# Shaping a minibinder for 4-hydroxybenzoyl-CoA thioesterase

An exposed strand offers backbone hydrogen bonds, but a partner that pairs with it must also suit the surrounding mix of oily and charged side chains. That is the problem at this site on 4-hydroxybenzoyl-CoA thioesterase from Alphaproteobacteria, approached here with a 79-residue minibinder. Every structure and binding effect described is computed rather than measured.

Target sequence: MPFKSKYMTRAEWADCDPLGQIFYPNYFRWFDIGTHTLLTAAGIPYEQVIEKYGLAGLPLVDAQASFRGRCRWTDHLEVESFISEFGRKSFTVTHNIWNDSLVAVEGKEIRIWGLFNPEDDTKLKAGEIPQEFKTIFA

Starting binder: GIEDEADGLEVKRENEELAASMLSLDPALEISVSISRDENGFYVVSFHIRNPKASPDVDEMDVPSADAYEDIFRELAQR

Predicted structure:
Amino acid sequence: MPFKSKYMTRAEWADCDPLGQIFYPNYFRWFDIGTHTLLTAAGIPYEQVIEKYGLAGLPLVDAQASFRGRCRWTDHLEVESFISEFGRKSFTVTHNIWNDSLVAVEGKEIRIWGLFNPEDDTKLKAGEIPQEFKTIFA
Amino acid sequence: GIEDEADGLEVKRENEELAASMLSLDPALEISVSISRDENGFYVVSFHIRNPKASPDVDEMDVPSADAYEDIFRELAQR
């Protein structure tokens, strides 16, 4: 029973192709907004995660989308997000874009617990996720 | 759901165009696009991006590439 967030969005016609269908990069933009919304709803927005744990970031390193239906510019969409899996040094955020009662697009994004690399300031080093953080989203 | 094969193939082609645009911005990405059918017979198009040098199996990655996917999506969405 993971902690989940939802936000409503409606495609504006600037987000659509000439036929009124969603221009595909916008789905990924909505996933990213979903991740930030999830952290904020849990009481620890992205910036506070970075500061509290001394992170360089939570880089996105793997992204997957499954397109099950089309969305059009007049559609009212609900983006549901939750952390579906914790690895030792990574976590997966799952997104569902609901169009009415059907999931039109499913997304999965893997992010790394990114520490600063003290030996090379051009690099992030993956670190172990604290149990405290995992508990927030369980 | 997507019931018609021609519609499913069109969605696949559109995702392949997205993949090509992303690879032009970051050639190190690995992107696959596939089409399949779910248990109810509806078509599903899958789009998968990874960077092997920045995957969860790698302990270290470049700091400038940490936000690469977001920047790419933002740039493409402005077109």

Each trial mutates the parent, meaning the best design so far. Residues belong to the binder unless marked as the target's.

## The helices and the pairing strand

Trial 1. What does Ile2→Arg/Ala66→Pro/Tyr69→His do?

Prediction: The variant scores far below the parent. Originally, Ile2 contacts target Arg68, Ala66 meets target Pro59, and Tyr69 lies along target Leu60 to Asp62. The variant cannot be placed reliably. Proline may disrupt the second helix, but its effect is not isolated.

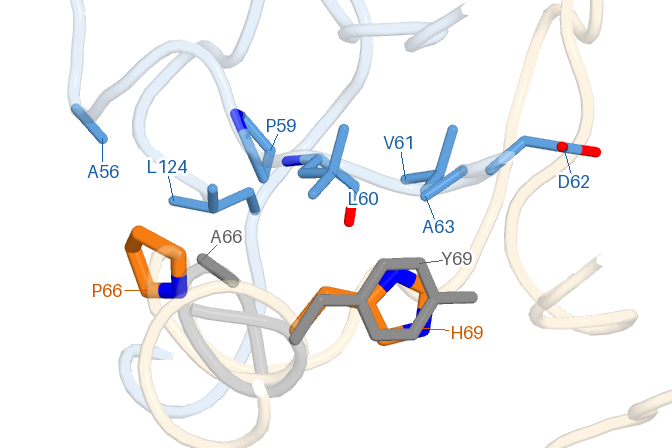
Tyr69→His and Ala66→Pro near target Pro59, Leu60 and Val61, with old side chains gray, new ones orange and target residues blue. Throughout, dashed lines are the polar contacts of just the one model drawn; the text follows the consensus of the predictions, so the two can differ.

Trial 2. How does Val45→Met/Ser46→Leu fare on the pairing strand?

Prediction: Predicted affinity decreases sharply. Met45 keeps the backbone hydrogen bond to target Phe67 and adds packing there. Leu46 reaches target Gln64, whereas serine only grazes the target's strand. Leucine may suit these polar surroundings poorly, though the contacts do not explain so large a drop.

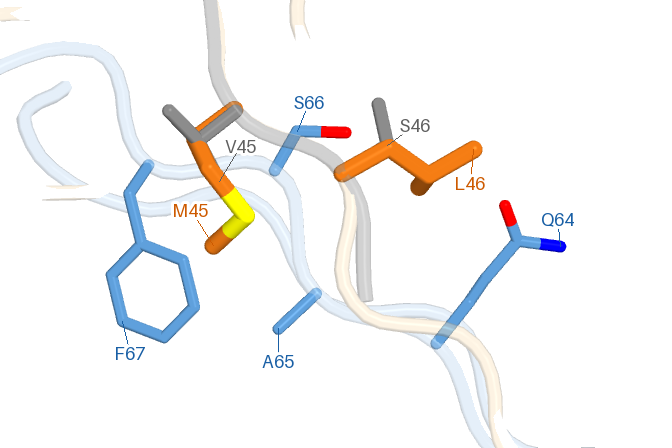
Val45→Met/Ser46→Leu opposite target Gln64 to Phe67.

Trial 3. What follows from Glu10→Gly/Val63→Pro/Phe73→Glu?

Prediction: This design is far inferior by the score, and its placement is uncertain. In the parent, Glu10 pairs with target Arg70, Val63 bonds to the backbone of target Thr122, and Phe73 rests on target Phe28. Losing a salt bridge, removing a backbone NH or putting charge against an aromatic ring could each contribute.

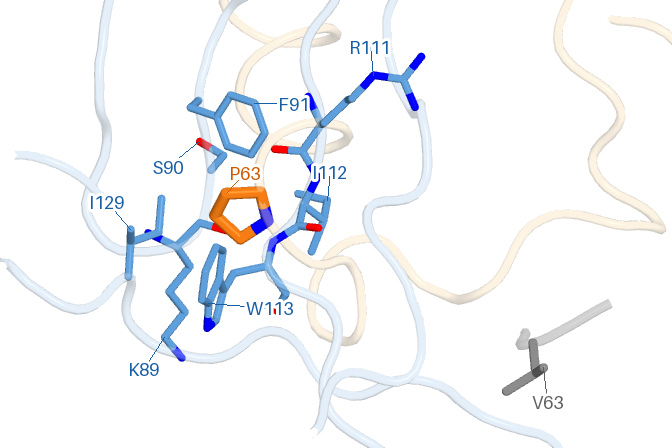
Val63→Pro, with the variant overlaid on the parent's pose and target residues including Lys89, Arg111 and Ile112 drawn.

Trial 4. What happens with Glu14→Ser alone?

Prediction: It scores far below the parent. Glu14 lies against target Tyr24, hydrogen-bonds to it and forms a salt bridge with target Arg70. The variant yields no dependable binding geometry, probably because serine is too short and lacks the charge to serve both partners.

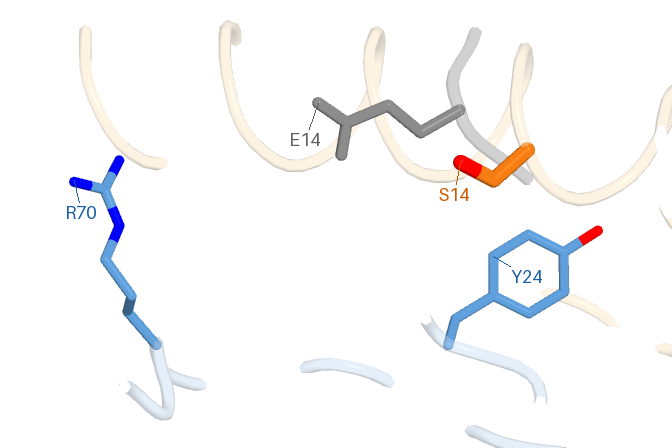
Glu14→Ser beside target Tyr24 and Arg70.

Trial 5. How does Ser46→Asp/Asp67→Tyr compare?

Prediction: Predicted affinity increases, and this becomes the parent. Asp46 turns a glancing contact into a hydrogen bond with target Ser66, while neither residue at position 67 holds a steady contact here. The new bond is a plausible cause, but the mutations are not tested separately.

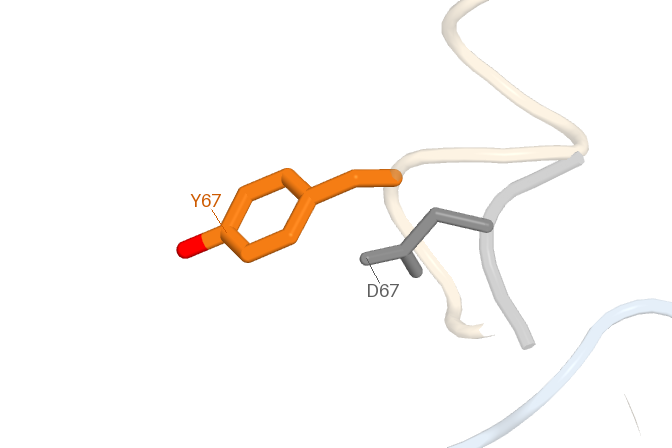
Asp67→Tyr, with no target residue near enough to be drawn.

Trial 6. Where does Asp46→Val/Arg50→Pro/Arg79→Met land?

Prediction: It scores below the parent. Val46 touches target Gln64 and Ser66 but gives up the hydrogen bond, consistent with a preference for a polar group here. Both arginines have only marginal contacts to lose, although proline could also strain the binder's strand.

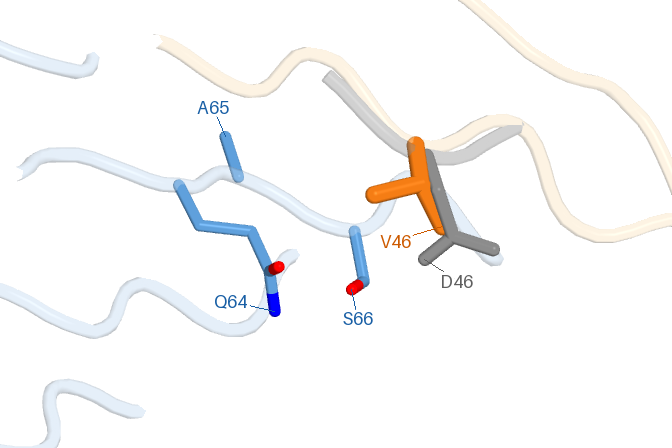
Asp46→Val facing target Gln64, Ala65 and Ser66.

## The aromatic patch and the flanking loops

Trial 7. What does the added hydroxyl of Phe73→Tyr do?

Prediction: The score is about level, so the parent stays. Tyr73 retains target Phe28, reaches target Leu60 and hydrogen-bonds to target Glu109. The cost of taking a hydroxyl out of water may offset the new interactions.

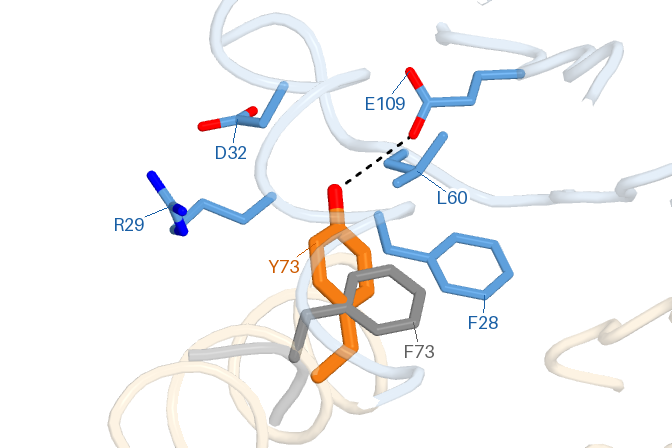
Phe73→Tyr among target Phe28, Leu60 and Glu109.

Trial 8. How do the loops respond to Ile2→Val/Pro56→Asp?

Prediction: Predicted affinity decreases. Val2 keeps its backbone bond to target Arg68 but loses target Gly69. Asp56 hydrogen-bonds to target Ser90, replacing proline's contacts with target Val61, Ile110 and Ile112. That polar bond may be poor compensation for nonpolar packing and loop rigidity.

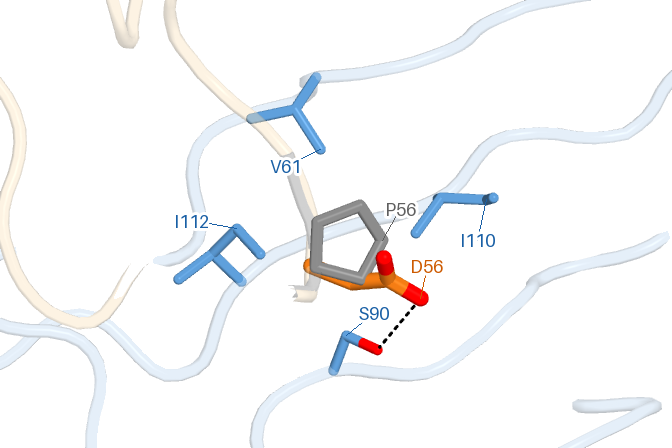
Pro56→Asp near target Val61, Ser90, Ile110 and Ile112.

Trial 9. What comes of Val11→Met/Asn15→Leu/Ile49→Val?

Prediction: The variant is superior by the score, and all three mutations carry forward. Their partners are unchanged: target Phe67 and Arg70 for Met11, target Tyr24 and Phe67 for Leu15, and the backbone of target Ala63 for Val49. A more hydrophobic helix face may cover the aromatic rings better, though no single mutation can take the credit.

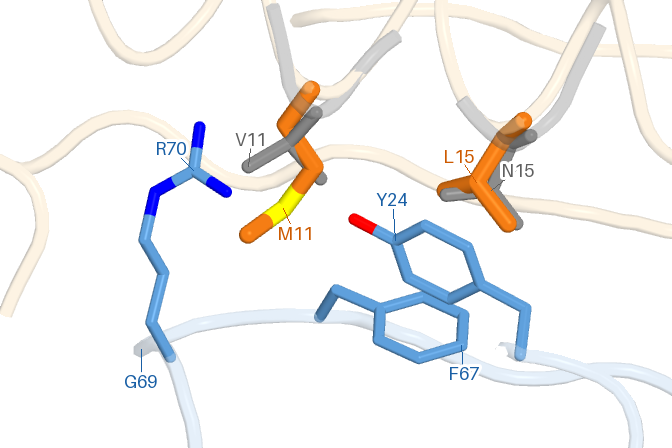
Val11→Met and Asn15→Leu against target Tyr24, Phe67 and Arg70.

Trial 10. What is the effect of Leu15→Met/Ala54→Glu?

Prediction: The pair scores below the parent. Met15 meets the same rings as leucine, and Glu54 presses against target Val61, which alanine only brushes. Methionine's flexibility or a charge beside a nonpolar residue might be responsible.

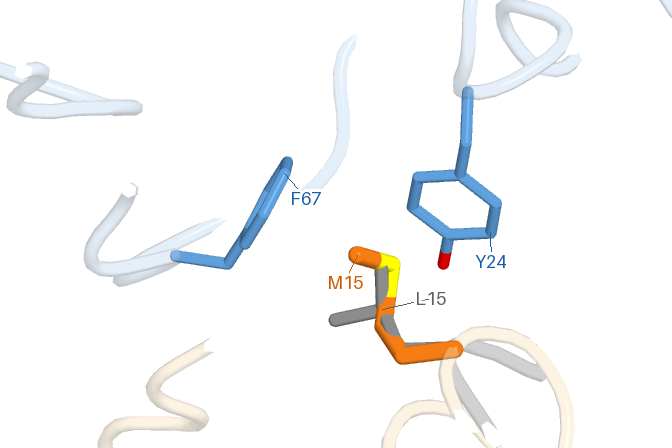
Leu15→Met beside target Tyr24 and Phe67.

Trial 11. How does Gly1→Asn/Ala66→Val fare?

Prediction: Predicted affinity is essentially unchanged, and neither mutation is kept. Asn1 firms up a faint contact with target Leu102, while Val66 sits on target Pro59 as alanine does. Elsewhere, Asp59 loses its backbone bond to target Ala126, so gains and losses may cancel.

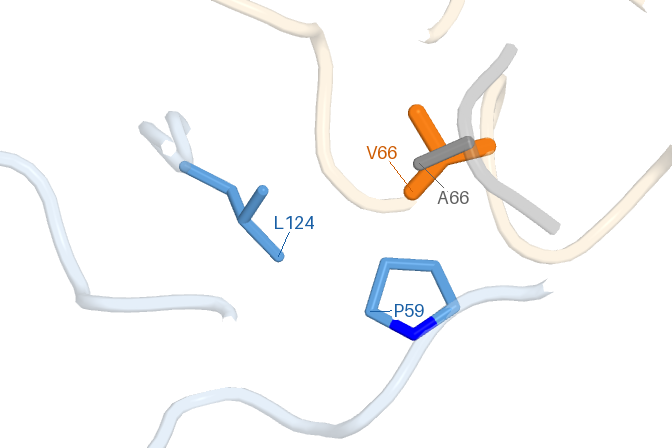
Ala66→Val near target Pro59 and Leu124.

Trial 12. What about Glu10→Tyr/Leu15→Ile?

Prediction: It roughly ties with the parent, which is retained. Position 10 only skims target Arg70 with either side chain. Ile15 preserves leucine's contacts with target Tyr24 and Phe67, suggesting that either branched hydrocarbon can serve.

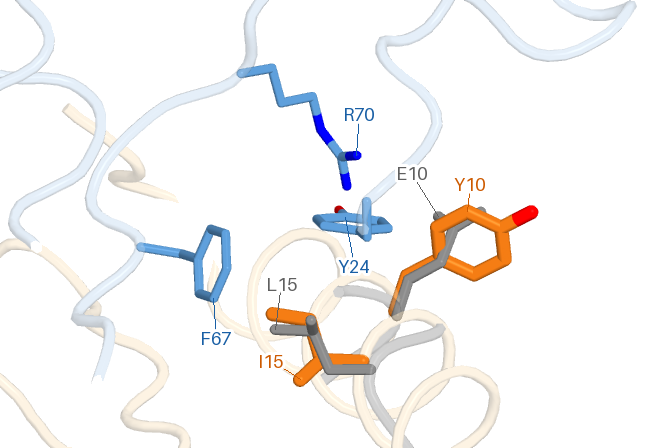
Leu15→Ile and Glu10→Tyr with target Tyr24, Phe67 and Arg70.

## The second helix and its neighbours

Trial 13. What does Val49→Met/Val63→Leu/Tyr69→Asn change?

Prediction: The score hardly moves, and the parent stands. Met49 keeps the backbone bond to target Ala63, and Leu63 adds contact with target Leu124. Asn69 touches and hydrogen-bonds to target Leu60 alone, whereas tyrosine spans target Leu60 to Ala63. Either the ring is dispensable or the other mutations compensate.

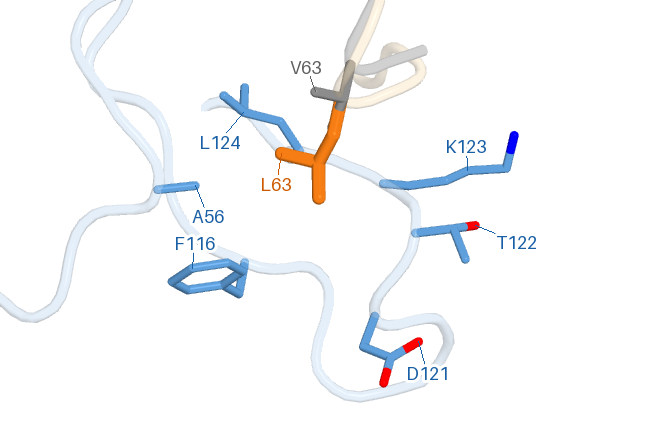
Val63→Leu beside target Thr122, Lys123 and Leu124.

Trial 14. Where does Arg50→Glu/Glu70→Trp/Phe73→Tyr rank?

Prediction: It is comparable by the score and is not adopted. Glu50 brings negative charge near target Asp62. Trp70 replaces a similar repulsion at target Asp32 with packing, but forfeits a salt bridge to target Arg111. Tyr73 again adds target Leu60. These effects plausibly balance.

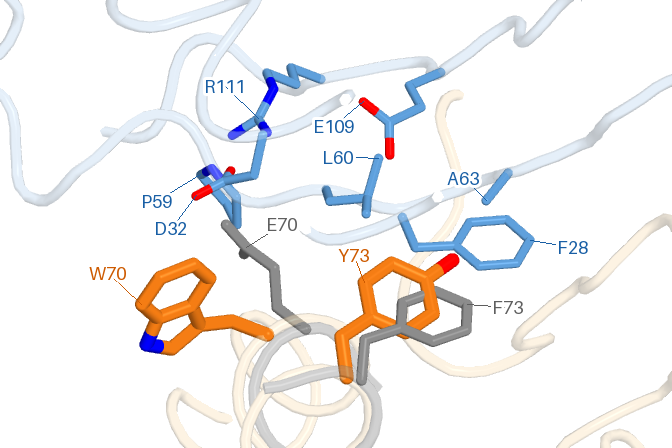
Phe73→Tyr and Glu70→Trp near target Phe28, Asp32, Leu60 and Arg111.

Trial 15. What results from Asp7→Glu/Leu9→Glu/Met61→Phe?

Prediction: Predicted affinity holds about steady, leaving the parent in place. Glu7 preserves the salt bridge to target Arg70, and position 9 has no lasting contact either way. Phe61 keeps the backbone bond to target Leu124 and adds packing with target Pro59 and Ile112, without evident net benefit.

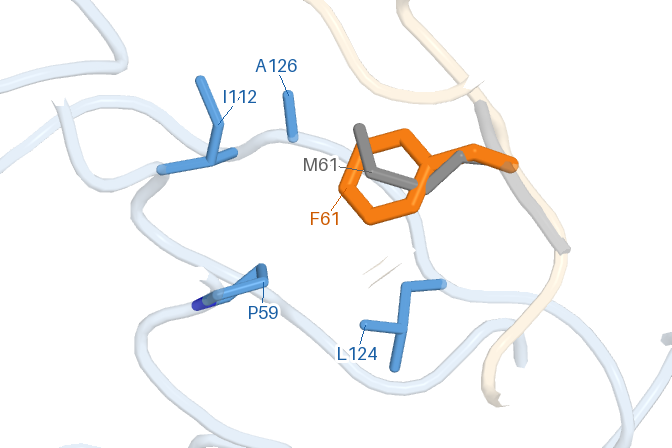
Met61→Phe among target Pro59, Ile112 and Leu124.

Trial 16. What happens with Tyr69→Leu alone?

Prediction: The variant scores above the parent and replaces it. Leu69 still lies against target Leu60, Val61 and Asp62, although tyrosine's hydrogen bonds to the target backbone disappear. A compact aliphatic side chain may fit more comfortably, and those bonds may earn little over bonds to water.

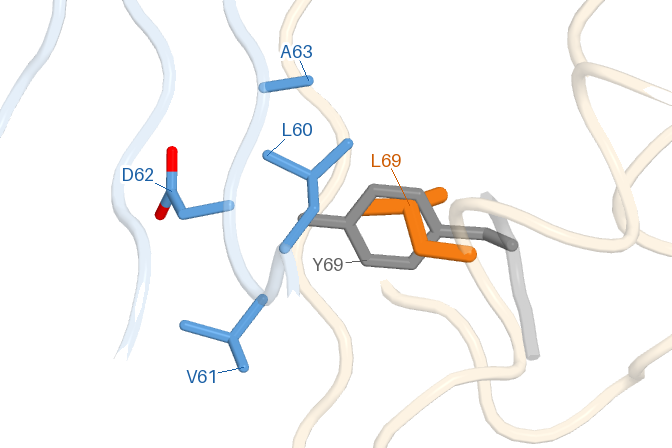
Tyr69→Leu along target Leu60 to Ala63.

Trial 17. How does Phe73→Tyr/Leu76→His compare?

Prediction: By the score, it is inferior. Tyr73 keeps target Phe28 and Leu60 but loses target Ala63, while His76 takes leucine's place on target Pro25. Since Phe73→Tyr is neutral in trial 7, the more polar histidine is a likely culprit, though the parent now differs.

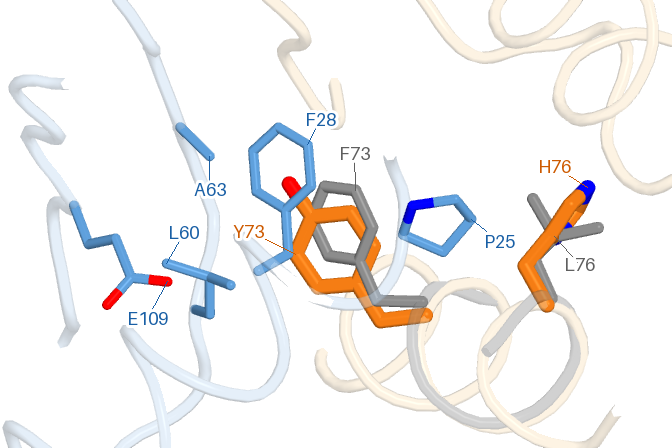
Phe73→Tyr/Leu76→His near target Pro25, Phe28 and Leu60.

Trial 18. What follows from Asp38→Ala/Val44→Glu/Ala77→Leu?

Prediction: It scores about even with the parent and is set aside. The salt bridge to target Arg68 passes from Asp38 to Glu44. Leu77 extends beyond target Pro25 to target Phe23, Asn26 and Arg29, but Phe73 loses target Leu60 and Ala63, perhaps offsetting that gain.

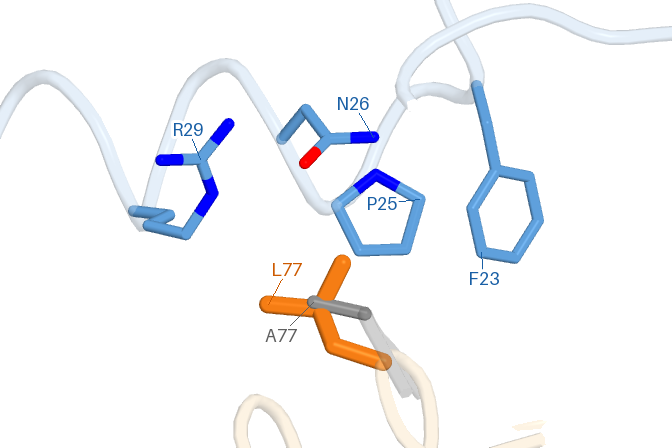
Ala77→Leu beside target Phe23, Pro25, Asn26 and Arg29.

Trial 19. What does Tyr43→Ala/Pro64→Ala/Leu69→Phe do?

Prediction: Predicted affinity decreases. Phe69 adds target Ala63 to leucine's contacts, yet Ile2 loses packing and Asp38 its salt bridge at target Arg68. Tyr43 and Pro64 scarcely reach the target but may support the binder's fold. The result fits a preference for leucine over a ring at position 69 without isolating it.

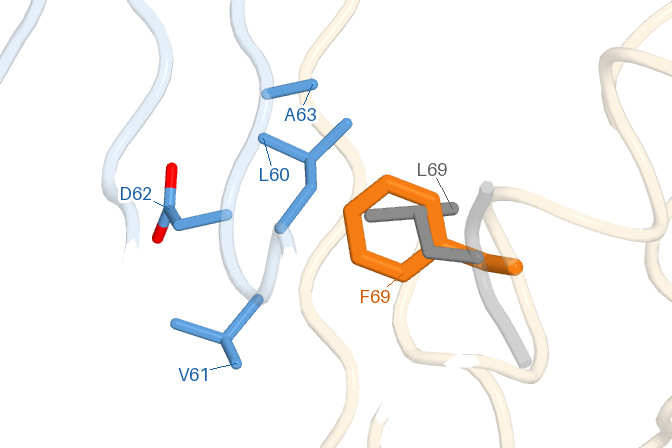
Leu69→Phe against target Leu60 to Ala63.

## The interface as a whole

The best design comes from trial 16 and scores far above the start. It carries Val11→Met/Asn15→Leu/Ser46→Asp/Ile49→Val/Asp67→Tyr/Tyr69→Leu.

Final binder: GIEDEADGLEMKRELEELAASMLSLDPALEISVSISRDENGFYVVDFHVRNPKASPDVDEMDVPSAYALEDIFRELAQR

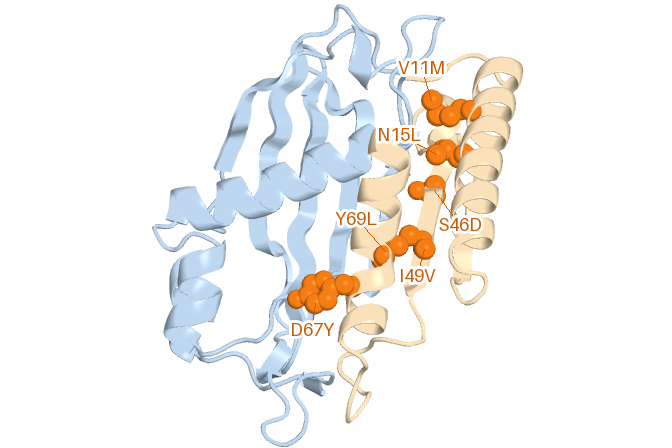
The final complex, with the target pale blue, the binder pale orange and side chains that differ from the start as orange spheres.

The predictions favor a binder whose strand pairs with the target's backbone through positions 45, 47, 49 and 51, while positions 61 and 63 bond to the backbone of target Leu124 and Thr122. On that frame, they favor Glu14 bridging target Tyr24 and Arg70, and a compact leucine at position 69, both supported by single mutations.

Evidence from combined mutations points to a hydrogen-bonding aspartate at position 46 and nonpolar side chains at 11 and 15 over target Phe67. It also supports keeping Pro56, an aromatic ring at 73 against target Phe28, and leucine at 76 against target Pro25.

The predictions argue against trimming Glu14 to serine and, less directly, against new prolines in the strand or second helix, hydrophobic residues at 46, and polar replacements at 56 or 76. Extra contacts alone often leave predicted affinity where it is.